# Design review: a helical minibinder for a Paenibacillus DUF2642 protein

## The starting design

The target is a DUF2642 domain-containing protein from Paenibacillus, possibly just one domain of it. Every structure and every effect on binding described here comes from a computational model, with no laboratory test behind it.

Target sequence: MSCKTQESLHDRAQRLLNQEALIVLGDDRELEGVILFMSSSCLVLRVCSDEVHLRVKIPFCKIREIFPGGGE

Starting binder: NHKNLNYSKKVQKLLEKIYRLIKEMKEKAAQGDIEEVEKLIDKIVDLILEVQREAKSEDIDELINSLLSIIQIIYQAAQQ

Predicted starting complex, target first:
């Protein structure tokens, strides 16, 4: 099941660079925003809340899943 | 950079350090030293986020996005 049938989190982040993504953390908190940057160890997400554009650095080790965002 | 004149002294010093580290990152990338590039990226990202906290101004958004885009381009080029 895990034998090359699933894209790594790094690969997903790279495909979604500069696009909306849903980041699910290890503690099941969810952050939605635009992936502005990624390296081998982390990504930077611009979290889209109403009027505030907060940018956060999220280590990949804290991420459980990465999904495409709304696609609007 | 014309926009630096509108920022506090603390923010200006942070930006100067960021620009210097980006120059070092470009040099290390040209040498193929990807491990050092990764270390520089981590420092640069932390400094960029510190600029965000210190500036508190919406005027800084485009600059921060530009800086993140620049280091992404350098990083992706270094991996090839």
């Amino acid at each position: 099941m895990s034998c090359k049938t699933q894209e790594s989190l790094h690969d997903r982040a790279q495909r979604l660079l500069n696009q909306e993504a849903l980041i699910v953390l290890g503690d099941d908190r969810e952050l939605e925003g635009v992936i502005l940057f990624m390296s081998s160890s982390c990504l930077v997400l611009r979290v889209c809340s109403d009027e505030v554009h907060l940018r956060v650095k999220i280590p990949f080790c804290k991420i459980r899943e990465i999904f495409p965002g709304g696609g609007e | 950079n014309h926009k630096n004149l509108n920022y506090s002294k603390k923010v200006q010093k942070l930006l100067e350090k960021i620009y210097r580290l980006i120059k070092e990152m470009k040099e290390k990338a040209a040498q193929g030293d990807i491990e050092e590039v990764e270390k520089l990226i981590d420092k640069i990202v932390d400094l960029i986020l510190e600029v965000q906290r210190e500036a508190k101004s919406e005027d800084i958004d485009e600059l921060i996005n530009s800086l993140l885009s620049i280091i992404q381009i350098i990083y992706q080029a270094a991996q090839q």

The 80-residue binder lays its second and third helices across the target's strands and adjoining loops. In the middle, binder residues I41, V45, L68, I71 and Q72 gather around target F37. On one side, binder E38 and Y75 hydrogen bond to target S40. On the other, binder D42 and D46 pair with target K57, while L49, Q52, D61, I64 and N65 meet target R55.

Each step makes one change to the template, the best design so far, and is judged against it.

## The serine loop and the periphery

The first step is Y75F, in helix 3. The binder's tyrosine rests on target S39 and hydrogen bonds to the backbone of S40. Predicted affinity is about the same, and the template stays. Phenylalanine gives up the hydrogen bond but still lies against S39, which suggests the hydroxyl adds little.

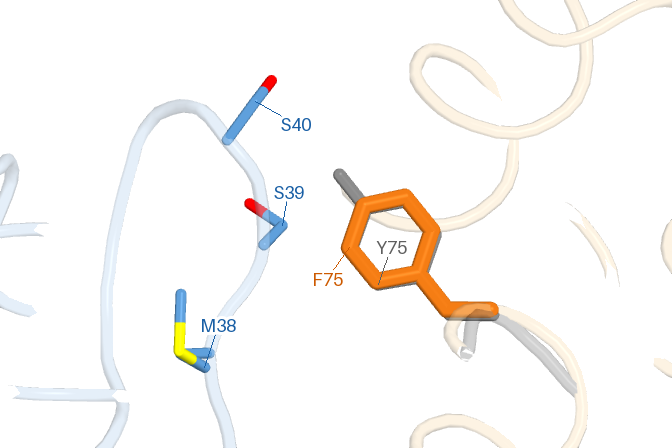
Y75F beside target M38, S39 and S40, with the old side chain in gray, the new one in orange and target residues in blue. Only one of the repeated predictions is pictured each time, with dashes for its possible hydrogen bonds; the description keeps to bonds found in a majority of the models.

Next, E36A changes a helix 2 glutamate that has no lasting contact with the target. The variant scores level with the template and is not kept. Alanine makes no lasting contact either, as fits a position outside the interface.

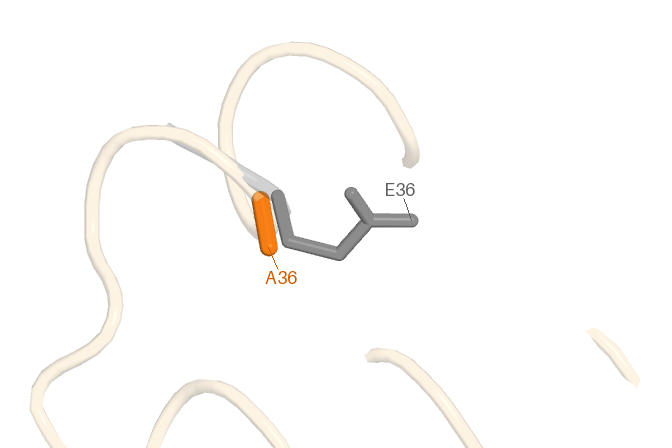
E36A, with no target residue near enough to be drawn.

E38Q replaces the helix 2 glutamate that hydrogen bonds to target S40. It underperforms in silico. Glutamine only grazes S40, and the salt bridge from binder D42 to target K57 also disappears. A carboxylate is probably a better partner for the serine than a neutral amide of the same reach.

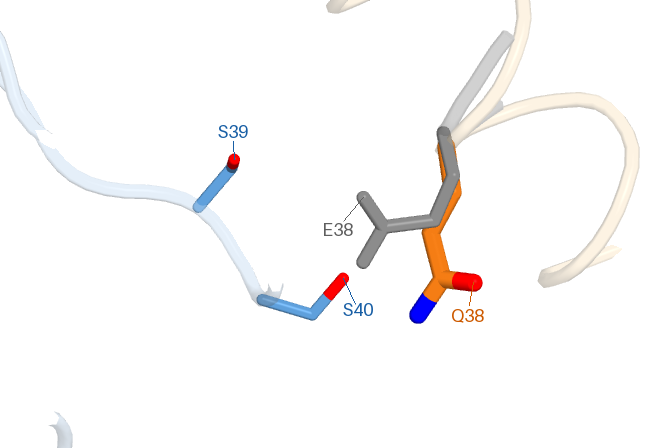
E38Q next to target S39 and S40.

## From the arginines to the central phenylalanine

In helix 3, N65D alters an asparagine that hydrogen bonds to target R55. The result is a predicted gain, and this design becomes the template. Aspartate forms salt bridges with both R46 and R55 of the target, while binder D61 trades its backbone hydrogen bond to R55 for packing against it. The likely benefit is a negative charge beside the arginines, added with almost no change of shape.

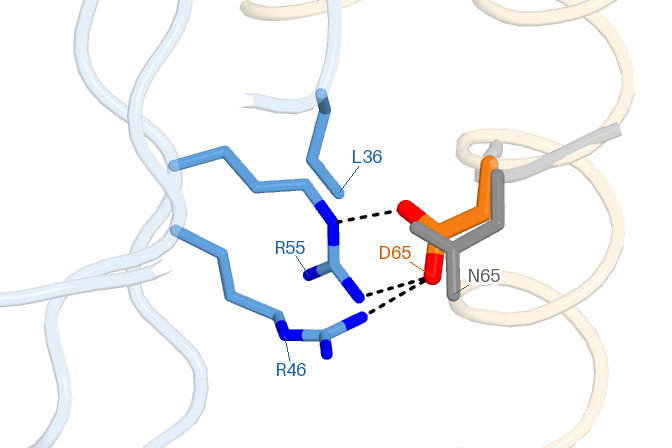
N65D with target L36, R46 and R55.

I41F changes a helix 2 isoleucine that sits against target F37. The variant scores far below the template. The model cannot place this binder with confidence, so there are no new contacts to interpret. One possibility is that the ring is too bulky for the space beside F37.

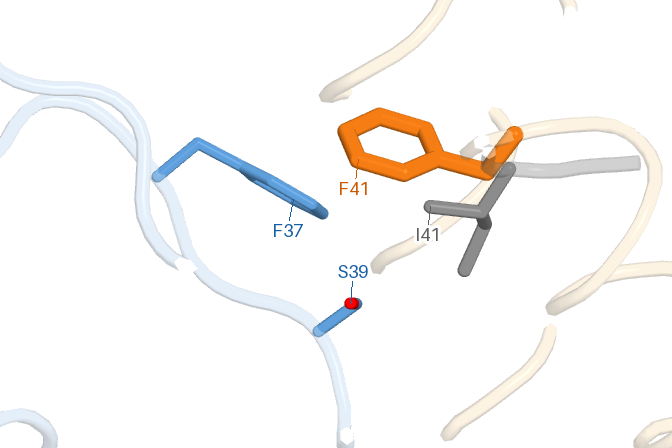
I41F near target F37 and S39.

## The face of helix 3

Y75F returns, now alongside D65, with the tyrosine still touching target S39 and bonding to the S40 backbone. The two designs rank about equally, so tyrosine stays. As before, phenylalanine keeps only the S39 contact, and the hydroxyl again looks dispensable.

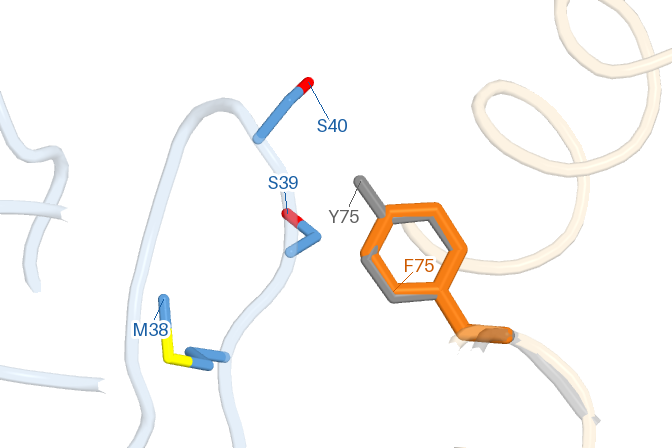
Y75F with target M38, S39 and S40.

Q72F replaces a binder glutamine that lies against target L17 and F37 and hydrogen bonds to the backbone of target M38. Predicted affinity is lower. Phenylalanine still reaches L17 and F37 but cannot make that bond, which may leave a backbone group covered without a polar partner.

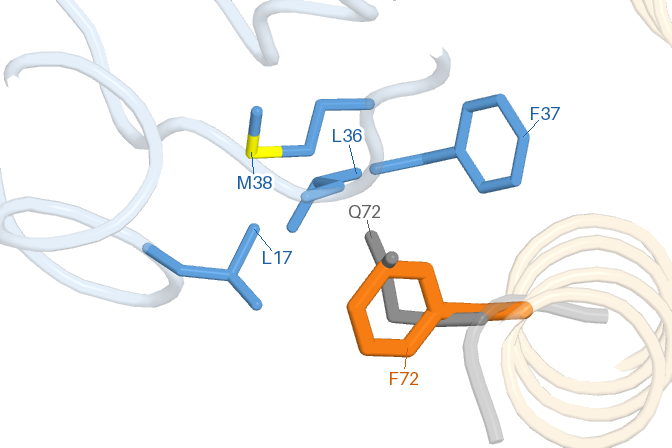
Q72F among target L17, L36, F37 and M38.

D65P changes the binder aspartate that bridges target R46 and R55. This step ranks worse than the template. Proline merely rests against R55, and binder D61 shifts from packing on R55 to packing on target H53, regaining its backbone bond to R55. The lost salt bridges are a likely cause, though proline may also distort the helix.

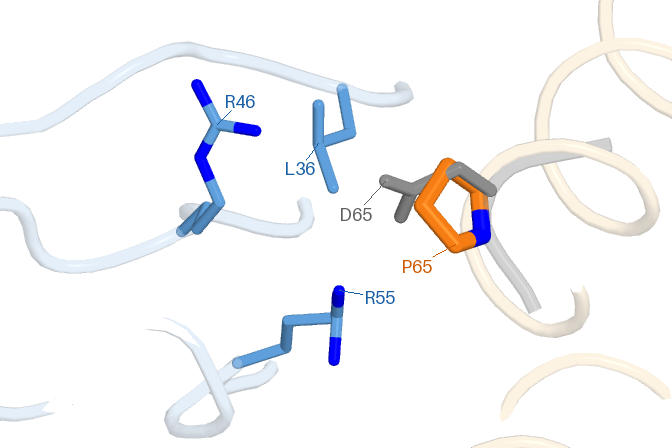
D65P with target L36, R46 and R55.

Q72Y puts tyrosine in place of the binder glutamine that touches target L17 and F37 and bonds to the M38 backbone. The outcome is a predicted loss. The ring contacts L17, F37 and M38, but the hydrogen bond is gone, and the added packing apparently does not make up for it.

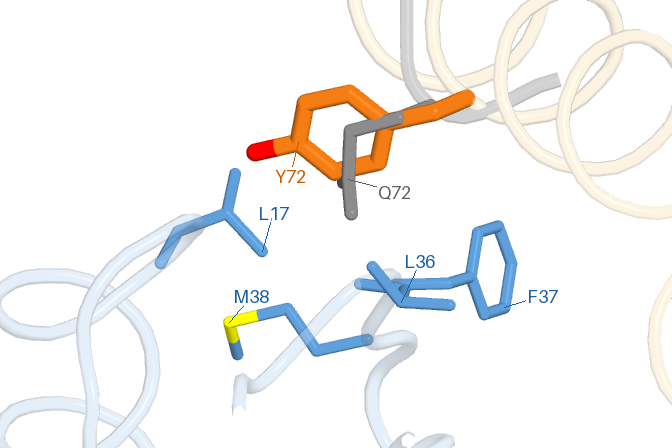
Q72Y among target L17, L36, F37 and M38.

With Q72E, the same glutamine, bonded to the target's M38 backbone, becomes an acid of similar shape. It underperforms in silico by a wide margin. Glutamate keeps the L17 and F37 contacts but hydrogen bonds to target N18 instead of M38. A carboxylate cannot donate a hydrogen bond as the amide can, and partly burying its charge against nonpolar residues is probably costly as well.

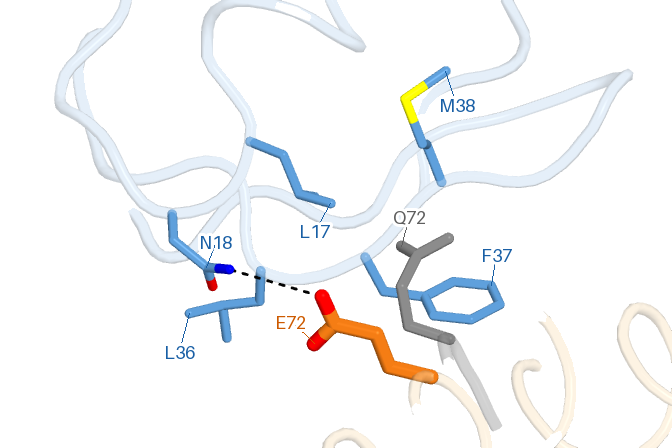
Q72E with target L17, N18, L36, F37 and M38.

Y75A cuts back the binder tyrosine that covers target S39 and bonds to the S40 backbone. It scores below the template. Alanine has no lasting contact with the target. Since phenylalanine is tolerated here, the ring's packing on S39 seems to be the useful part of the tyrosine.

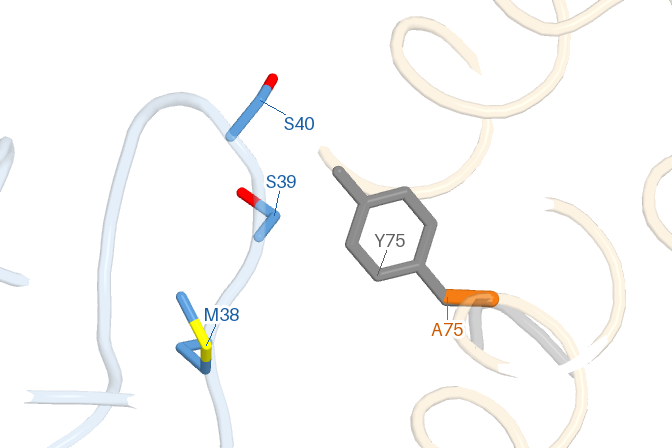
Y75A beside target M38, S39 and S40.

Q72I substitutes a branched, nonpolar side chain for the binder glutamine that spans target L17, F37 and the M38 backbone. Predicted affinity is much lower. Isoleucine touches only F37, and binder L68 loses its contact with target V44. Every replacement tried at position 72 loses the M38 hydrogen bond, pointing to that bond as a shared cause, and the poorer packing may deepen the loss here.

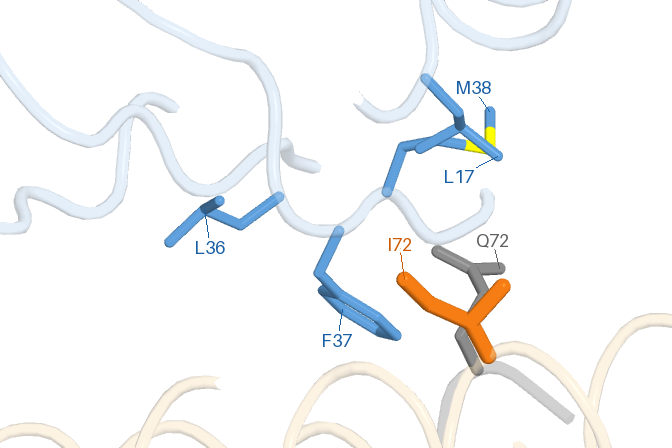
Q72I among target L17, L36, F37 and M38.

I71M changes the neighbouring binder isoleucine, which leans on target F37. The variant outperforms the template in silico and replaces it, carrying D65 forward. Methionine also leans on F37. Elsewhere, binder V45 gains contact with target V44, and binder Q52 loses its hydrogen bond to the R55 side chain. A flexible, unbranched residue may let the helices settle better around F37, although the contacts alone do not establish why.

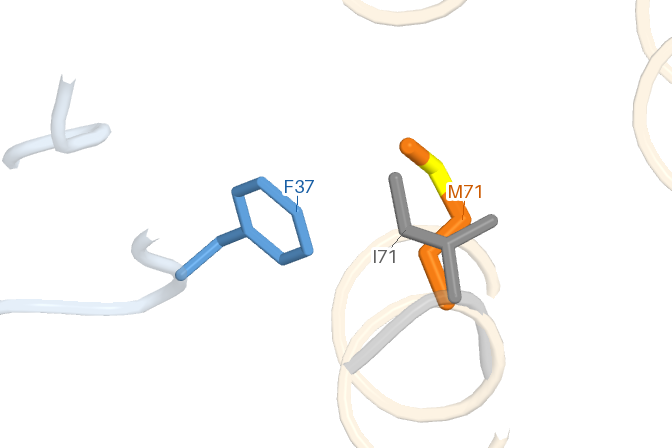
I71M against target F37.

## Helix 2 and the rim

L49F enlarges a helix 2 leucine that lies along target R55 and K57. The predicted loss is large. Phenylalanine touches target V44, R55, V56 and K57, and binder Q52 and D61 recover hydrogen bonds to R55, but binder V45 loses its contact with V44. The ring may crowd the helix out of its preferred position. A wider set of contacts does not guarantee a better design.

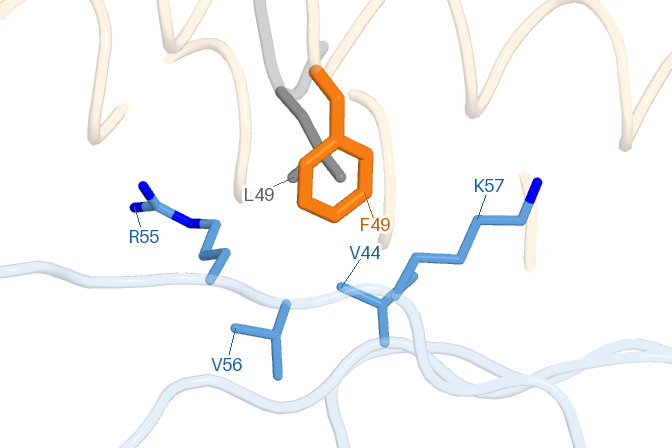
L49F with target V44, R55, V56 and K57.

E38D shortens the binder glutamate, which in this template hydrogen bonds to both the side chain and the backbone of target S40. The variant ranks worse. Aspartate keeps the side-chain bond but misses the backbone. Taken with E38Q, this suggests the position needs both the charge and the reach of glutamate.

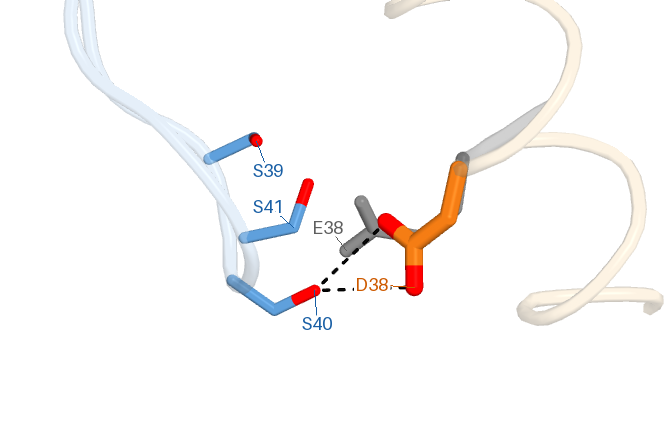
E38D beside target S39, S40 and S41.

Q76N shortens a helix 3 glutamine that just brushes target L17. Predicted affinity is essentially unchanged, and the template stands. Asparagine makes no lasting contact, so the glancing one probably contributes little.

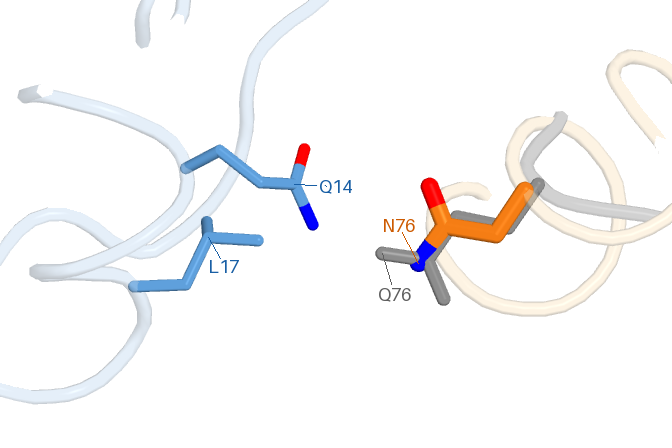
Q76N near target Q14 and L17.

## What the target asks of a binder

The best design carries N65D and I71M. It ranks better than the starting design, and its interface is predicted with confidence.

Final binder: NHKNLNYSKKVQKLLEKIYRLIKEMKEKAAQGDIEEVEKLIDKIVDLILEVQREAKSEDIDELIDSLLSIMQIIYQAAQQ

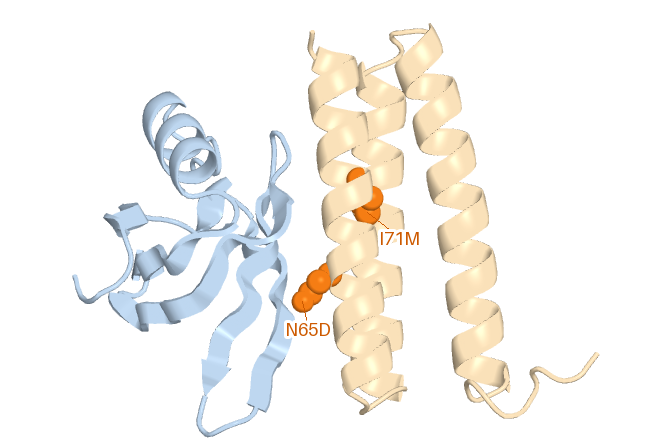
The final complex, with the target in pale blue, the binder in pale orange and the side chains changed from the start as orange spheres.

At the centre, the predictions favor aliphatic side chains around target F37: binder I41, V45, L68 and M71, with L49 alongside on target R55 and K57. Phenylalanine at binder position 41 or 49 brings a large predicted loss. Binder position 72 favors glutamine, which both packs and bonds to the target's M38 backbone, over the aromatic, branched and acidic replacements tried.

The target's basic patch favors acids. Binder D65 pairs with R46 and R55, and is preferred to asparagine or proline. Binder D61 also pairs with R55, Q52 bonds to its backbone, and D42 and D46 pair with K57, though no step changes these positions.

At the serine loop, the predictions favor glutamate at binder position 38, over glutamine or aspartate, and an aromatic ring at 75, with or without the hydroxyl. Binder positions 36 and 76 appear to matter little. The changes to avoid are those that add rings to the central packing at 41 or 49, remove the acid at 65, trim away the ring at 75, or give up the hydrogen bonds made by E38 and Q72.